Engineer: How does a binder grip a helical surface where small nonpolar side chains lie among charged glutamates and arginines? That is the problem at this site on the ribonuclease P protein component from Microbacteriaceae.

The target sequence is: MLAKANRITRGADYRATVRKGARFTADNTIAYVRPNADPDVVRFGFIVSKTVGNAVRRNLVRRRLKAAAYEVLPALRESAGTVGGVDIVIRALPASAEARWATLHEELTRAVSRYVRRSSTR

The starting minibinder, of 86 residues, is: SKENPTLLLAASVHKKSGKILQVKVFLIQNKKGKWAVLSIFPEDGEPLSKKVKEQIKKQAKKEARKAAKAGLTNEDEEYPATIYVD

Here is the predicted structure of the unmutated complex.
């Protein structure tokens, strides 16, 4: 379960991340990743709209995305010197209602990996 | 130029039972060159025990260091590895 310190709690931060963040599109999700001012803070936000399905399906997708975020958090925290502090917003696409947890987890993993690569000083 | 701070391992995981599992391991690197395992995905979807995951993580970090030292890290290509677990 994600701690409160690792959650985006302000609407303005959600909007800024979606608007200004690097965008990583997959079959079931879109990840938006933006540096934040706090160099060691990793925060997650989730957008699961009614296009995903009814309340039961939306809650399931939301829980799976939170679990995926929880799984990638330790490595991101350990690698803060490479990526710095980041805000990550994960938008569920309608297909996510039918996606397995492992698929959603892999999509987030790939988005994070791509962001880390992009953020290098290559 | 700097080394690629990401790595995807295509790991053949050999269990003491003789079973071989194919596993993808994603890693990311910090500025000090330390590798962290981001995620582990068994190819056939079979769940991995916590003990096996920890053994894979330990050896995957070692394999990542070898690959980086040899100049072979590349996110777009899978780097092959052999891992032995209990």
């Amino acid at each position: 379960m994600l701690a409160k310190a690792n959650r985006i709690t302000r609407g303005a931060d959600y909007r800024a991340t979606v608007r200004k963040g690097a965008r990583f599109t997959a079959d079931n999700t879109i990840a938006y990743v933006r540096p934040n001012a706090d160099p060691d803070v990793v925060r997650f936000g989730f957008i699961v709209s009614k296009t995903v399905g009814n309340a039961v399906r939306r809650n399931l997708v939301r829980r799976r995305l939170k679990a995926a975020a929880y799984e990638v958090l330790p490595a991101l925290r350990e690698s803060a010197g490479t990526v710095g502090g980041v805000d990550i917003v994960i938008r569920a696409l309608p297909a996510s209602a039918e996606a397995r947890w492992a698929t959603l987890h892999e999509e987030l993993t790939r988005a994070v990996s791509r962001y880390v690569r992009r953020s290098s000083t290559r | 130029s700097k080394e690629n701070p990401t790595l995807l391992l295509a790991a053949s995981v050999h269990k003491k039972s003789g079973k071989i599992l194919q596993v993808k391991v994603f890693l990311i690197q910090n500025k000090k060159g330390k590798w962290a395992v981001l995620s582990i995905f068994p190819e056939d979807g079979e769940p991995l025990s916590k003990k096996v995951k920890e053994q894979i993580k330990k050896q995957a970090k070692k394999e990542a260091r070898k690959a980086a030292k040899a100049g072979l890290t590349n996110e777009d290509e899978e780097y092959p590895a052999t891992i032995y677990v209990d």

Analyst: The binder lays strands across the target's helices, with loops reaching the edges of the site. Every structure and binding effect here is a model prediction, and none is an experimental finding.

Engineer: Where does F41I stand relative to the starting design?

Analyst: Ahead in predicted binding, so it becomes the running best. On the binder's third strand, Phe41 rests against the target's His105, Glu106 and Thr109. Ile41 trades Thr109 for the target's Ala102, while binder Phe26 gains contact with Glu106 and the backbone of binder Ile40 hydrogen-bonds to target Glu71. The smaller, branched side chain may let the sheet settle better against the helices.

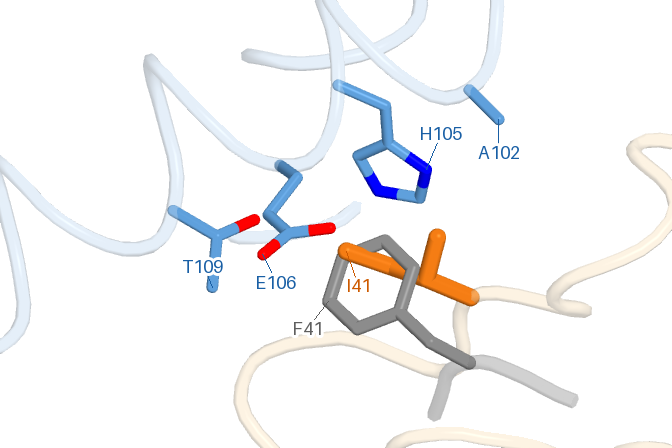
F41I is shown with the old side chain in gray, the new one in orange, and target Ala102, His105, Glu106 and Thr109 in blue. Each close-up shows one of several predicted models, with close polar atoms joined by dashes; the text follows the consensus of the predictions, so the two can differ.

Engineer: Is it true that E75V leaves binding unaffected?

Analyst: No, predicted binding drops, and the substitution is set aside. Glu75, in a binder loop, forms a hydrogen bond with target Ser113 and a salt bridge with target Arg117. Valine offers only a backbone hydrogen bond to Arg117. New contacts from binder Glu3 and Asn4 apparently cannot make up for the missing carboxylate.

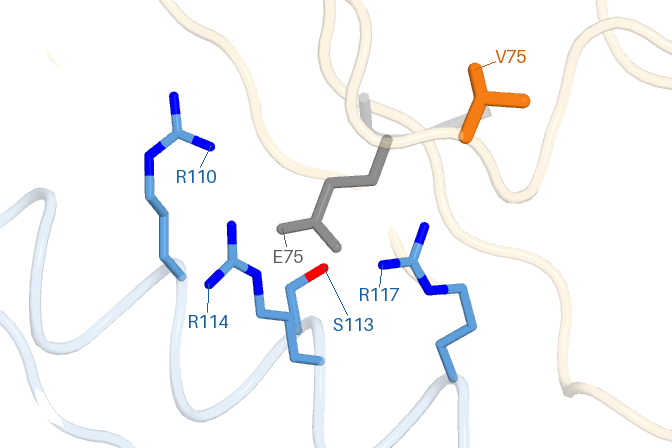
E75V is shown with target Arg110, Ser113, Arg114 and Arg117.

Engineer: Does A36L hold the target more firmly than the running best?

Analyst: Yes, more firmly in the prediction, and it is kept. Ala36, on the binder's third strand, touches only target Ala75. Leucine also reaches the target's Glu78 and Ser79, and binder Asn4 gains hydrogen bonds to the target backbone. Covering more of the helix plausibly helps.

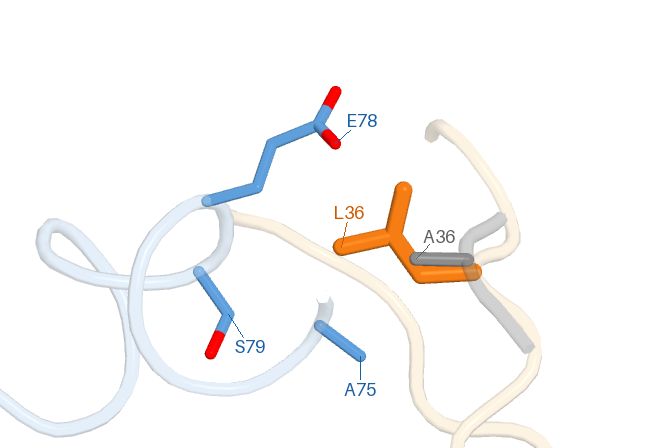
A36L is shown with target Ala75, Glu78 and Ser79.

Engineer: With that leucine in place, where does E75V stand?

Analyst: Behind the running best in computed binding, so the binder keeps Glu75. Its salt bridge to target Arg117 again gives way to a backbone hydrogen bond, which suggests that the charge pair matters in both backgrounds.

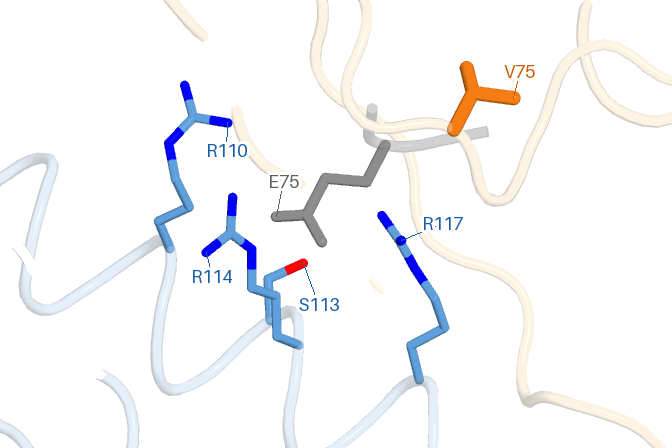
E75V is shown near target Arg110, Ser113, Arg114 and Arg117.

Engineer: Would I41Y leave binding unchanged?

Analyst: No, predicted binding falls sharply, and binder Ile41 stays. Isoleucine fits against target Ala102, His105 and Glu106, whereas the tyrosine candidate has no reliable placement on the target. Since phenylalanine also trails isoleucine, this spot seems to suit a compact aliphatic group better than an aromatic ring.

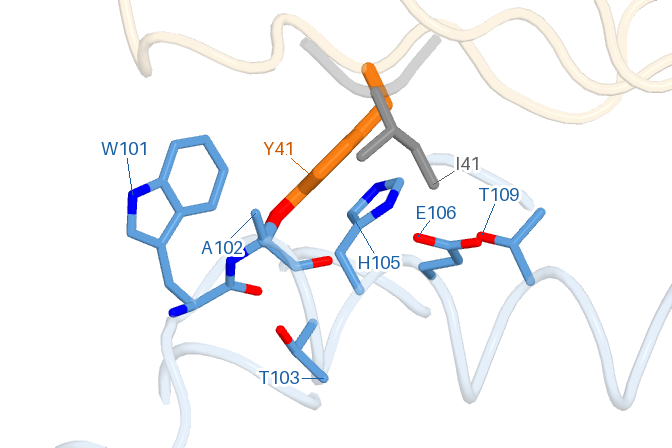
I41Y is shown with target residues including Ala102, His105, Glu106 and Thr109.

Engineer: Is the target bound more firmly with I40H?

Analyst: Yes, the modelled grip is firmer, and histidine is carried forward. Both residues at this third-strand position hydrogen-bond through their backbone to target Glu71. Farther away, binder Glu75 and Asp76 pick up contacts with target Arg114, while binder Lys34 loses its salt bridge to target Glu78. The local contact does not explain the gain.

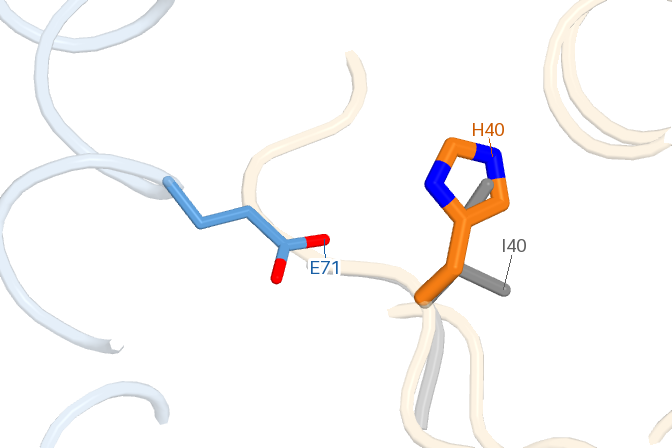
I40H is shown with target Glu71.

Engineer: Where does I28T fall relative to the running best?

Analyst: Far behind in predicted binding, so it is dropped. Ile28, on the binder's second strand, lies against target Ala75 and Val116. With threonine, the complex cannot be placed with confidence. A smaller side chain bearing a hydroxyl probably covers that nonpolar patch poorly.

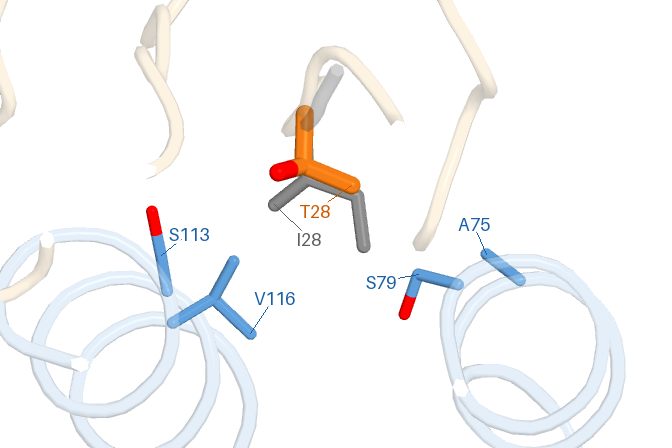
The I28T variant is laid onto the earlier design's pose, with target Ala75, Ser79, Ser113 and Val116.

Engineer: Is binding indifferent to E63A?

Analyst: No, computed binding rises, and this candidate becomes the running best. Position 63 sits in the binder's helix, where neither glutamate nor alanine keeps a steady contact with the target. Binder His40 gains a side-chain hydrogen bond to target Glu71. Alanine favors helices, so an indirect effect through the fold is possible, but the contacts do not establish it.

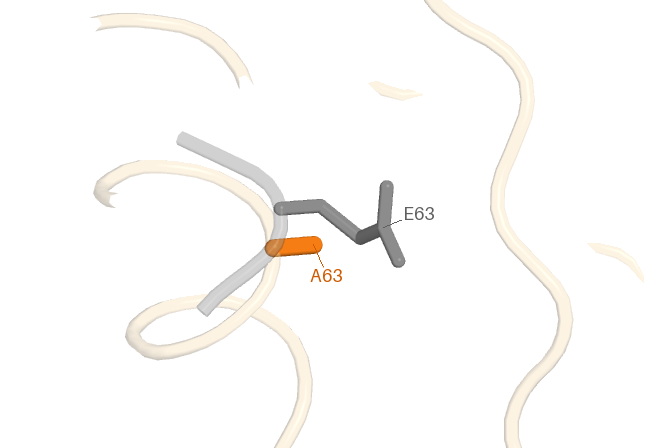
E63A is shown with no target residue close enough to draw.

Engineer: Does N30K give a firmer hold?

Analyst: No, the predicted hold is much weaker, and binder Asn30 stays. This second-strand residue only grazes target Glu78, Ser79 and Thr82, yet lysine leaves the bound arrangement uncertain. Such light contacts do not explain the loss, and a nearby glutamate is evidently no guarantee that a positive charge helps.

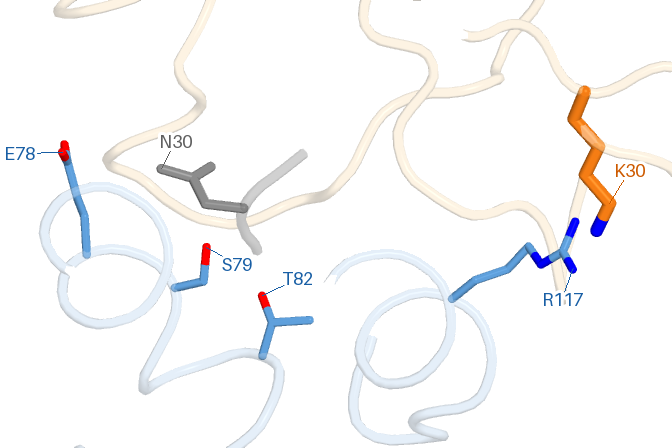
The N30K variant is laid onto the earlier design's pose, with target Glu78, Ser79, Thr82 and Arg117.

Engineer: How does E75W compare with the running best?

Analyst: It trails in predicted binding and is not kept. Binder Glu75 lies against target Arg114 and Arg117 and pairs its charge with the latter. Tryptophan merely brushes Arg117. As with valine, losing the negative charge seems the likely cost.

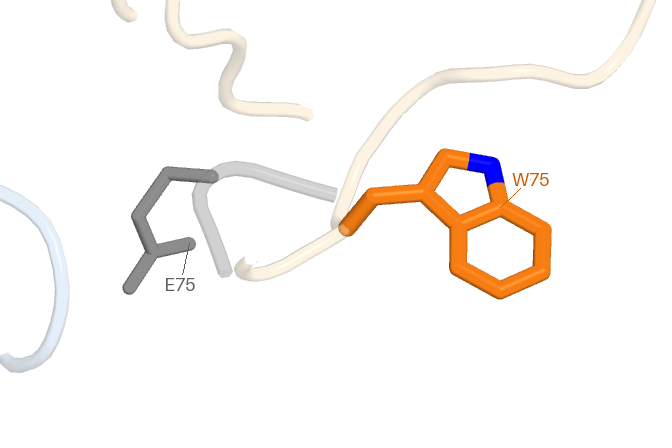
E75W is shown with the old binder laid onto the new pose and no target residue close enough to draw.

Engineer: Does T6Q leave binding as it is?

Analyst: No, modelled binding drops steeply, so binder Thr6 remains. From the first strand, threonine touches target Arg117. Glutamine keeps that contact and adds hydrogen bonds to target Ser113. However, binder Asn4 loses its bonds to the backbone of target Arg117 and Ser119, and binder Lys24 loses packing against target Glu106. The longer side chain may win its local bonds by disturbing others.

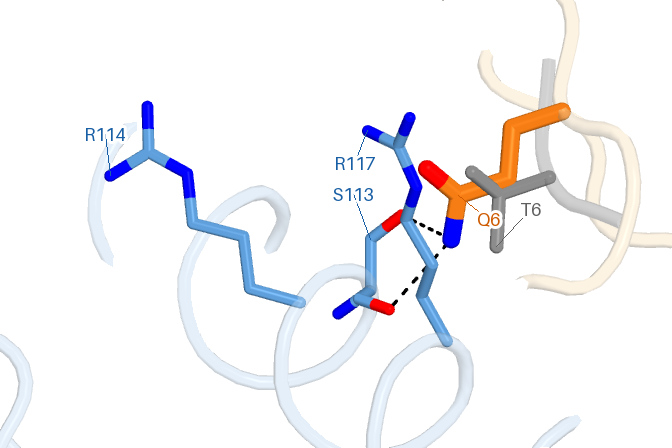
T6Q is shown with target Ser113, Arg114 and Arg117.

Engineer: Is the target held more firmly with N30H?

Analyst: No, far less firmly by prediction, and it is set aside. Asparagine's light contacts with target Glu78, Ser79 and Thr82 give way to a complex with no dependable arrangement. Histidine and lysine are both larger than asparagine, so space or local strand geometry may be limiting.

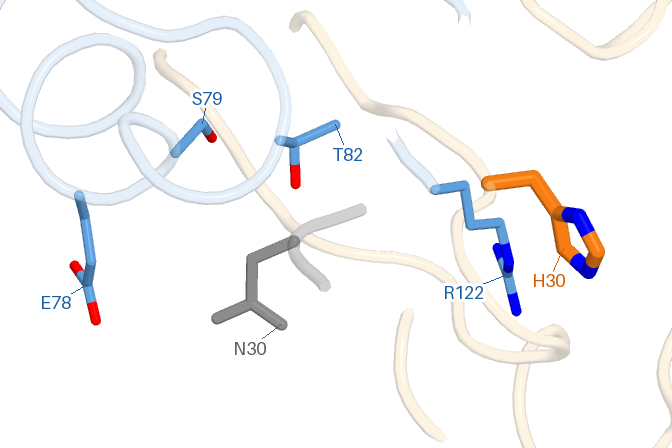
The N30H variant is laid onto the earlier design's pose, with target Glu78, Ser79, Thr82 and Arg122.

Engineer: Where does K24A stand?

Analyst: Far behind the running best in expected binding, so the lysine stays. Lys24, on the binder's second strand, leans on target Glu106 and forms a salt bridge with it, despite the positive target Arg110 nearby. The alanine candidate finds no convincing placement. The pairing and packing apparently outweigh any repulsion.

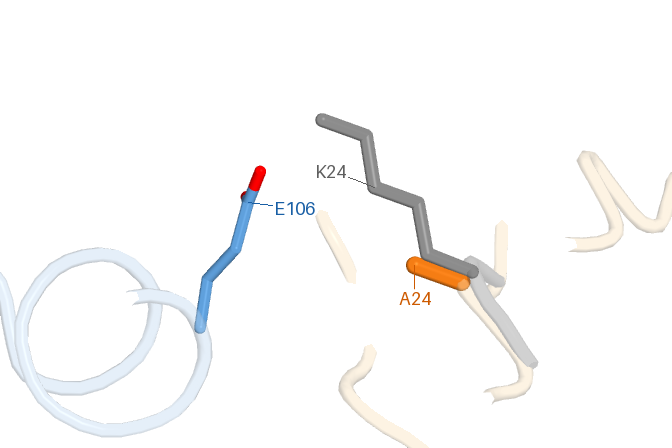
The K24A variant is laid onto the earlier design's pose, with target Glu106.

Engineer: Is it true that L38V makes no difference?

Analyst: No, predicted binding falls a long way, and leucine is retained. Leu38, on the binder's third strand, nestles among target Val72, Thr109, Val112 and Ser113, spanning both helices. With valine, the binding geometry becomes uncertain. It is also nonpolar, but probably too short to fill that space.

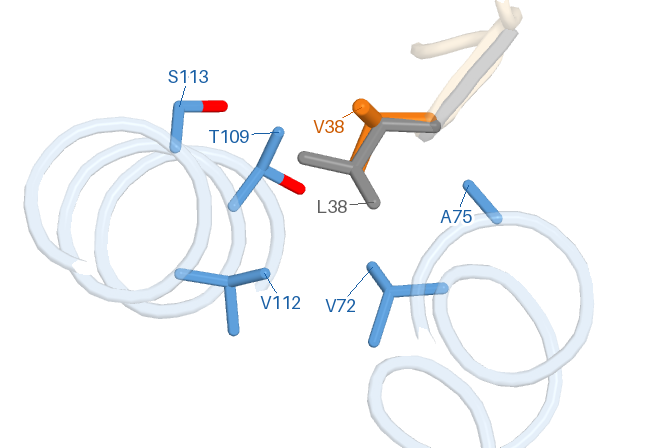
The L38V variant is laid onto the earlier design's pose, with target Val72, Ala75, Thr109, Val112 and Ser113.

Engineer: Does S39R tighten the hold on the target?

Analyst: No, the computed hold is far looser, so binder Ser39 stays. This third-strand serine touches target Glu71 and hydrogen-bonds to target Thr109. Arginine yields no trustworthy bound structure, perhaps because it crowds a spot suited to a small hydroxyl.

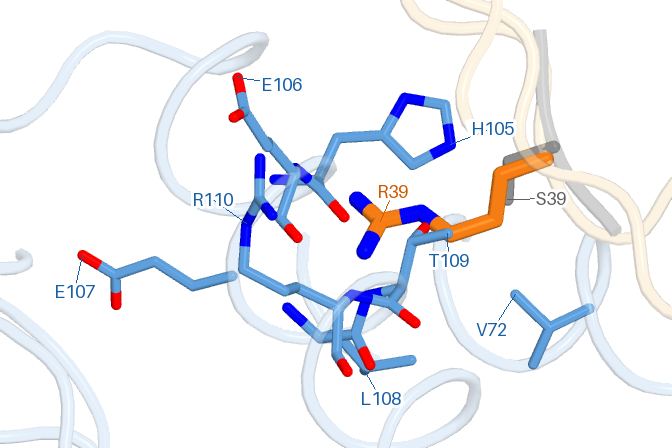
The S39R variant is laid onto the earlier design's pose, with target residues including Val72, His105, Glu106 and Thr109.

Engineer: Where does N4L rank against the running best?

Analyst: Far behind in predicted binding, and it is dropped. Asn4, in the binder's opening loop, hydrogen-bonds to the target backbone at Val116, Arg117 and Ser119. Leucine contacts target Ser120 instead. Binder Ile28 also loses target Ala75, and binder Asp76 loses its salt bridge to Arg117. The amide probably anchors this loop in a way that a hydrocarbon cannot.

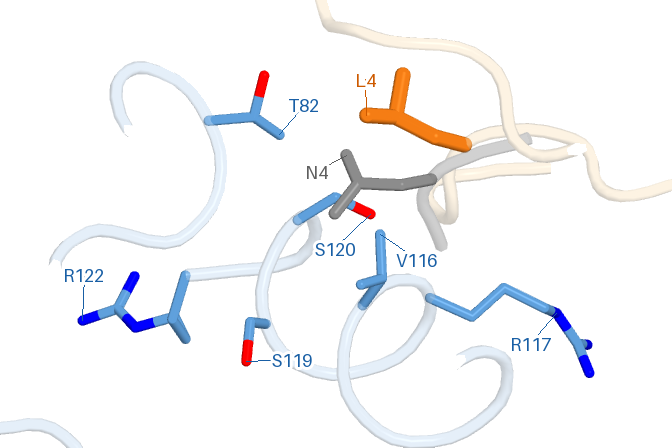
N4L is shown with target residues including Val116, Arg117, Ser119 and Ser120.

Engineer: Which candidate is best overall?

Analyst: The one carrying F41I+A36L+I40H+E63A. Its predicted binding is far better than that of the start, and its interface is modelled with confidence.

Its sequence is: SKENPTLLLAASVHKKSGKILQVKVFLIQNKKGKWLVLSHIPEDGEPLSKKVKEQIKKQAKKAARKAAKAGLTNEDEEYPATIYVD

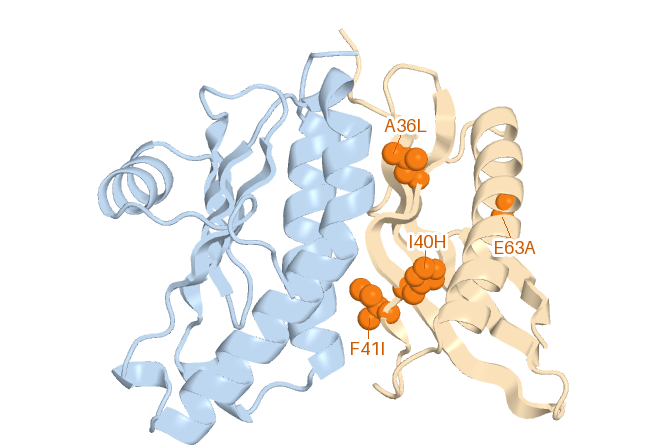
The whole final complex is shown with the target in pale blue, the binder in pale orange and the side chains that differ from the start as orange spheres.

Engineer: What does this target want from a binder?

Analyst: The predictions favor a sheet with well-sized aliphatic side chains facing the helices: binder Ile28, Leu36, Leu38 and Ile41. Around them, they favor matched polar partners, with binder Lys24 at target Glu106, binder Glu75 at target Arg117, binder Ser39 at target Thr109 and binder Asn4 on the target backbone. The binder's His40 and Ala63 are also preferred, for less clear reasons.

On the binder, the predictions argue against shortening positions 28 or 38, an aromatic ring at 41, removing the charge at 24 or 75, or losing the amide at 4. They also disfavor the larger residues tried at 6, 30 and 39, even where one adds hydrogen bonds of its own.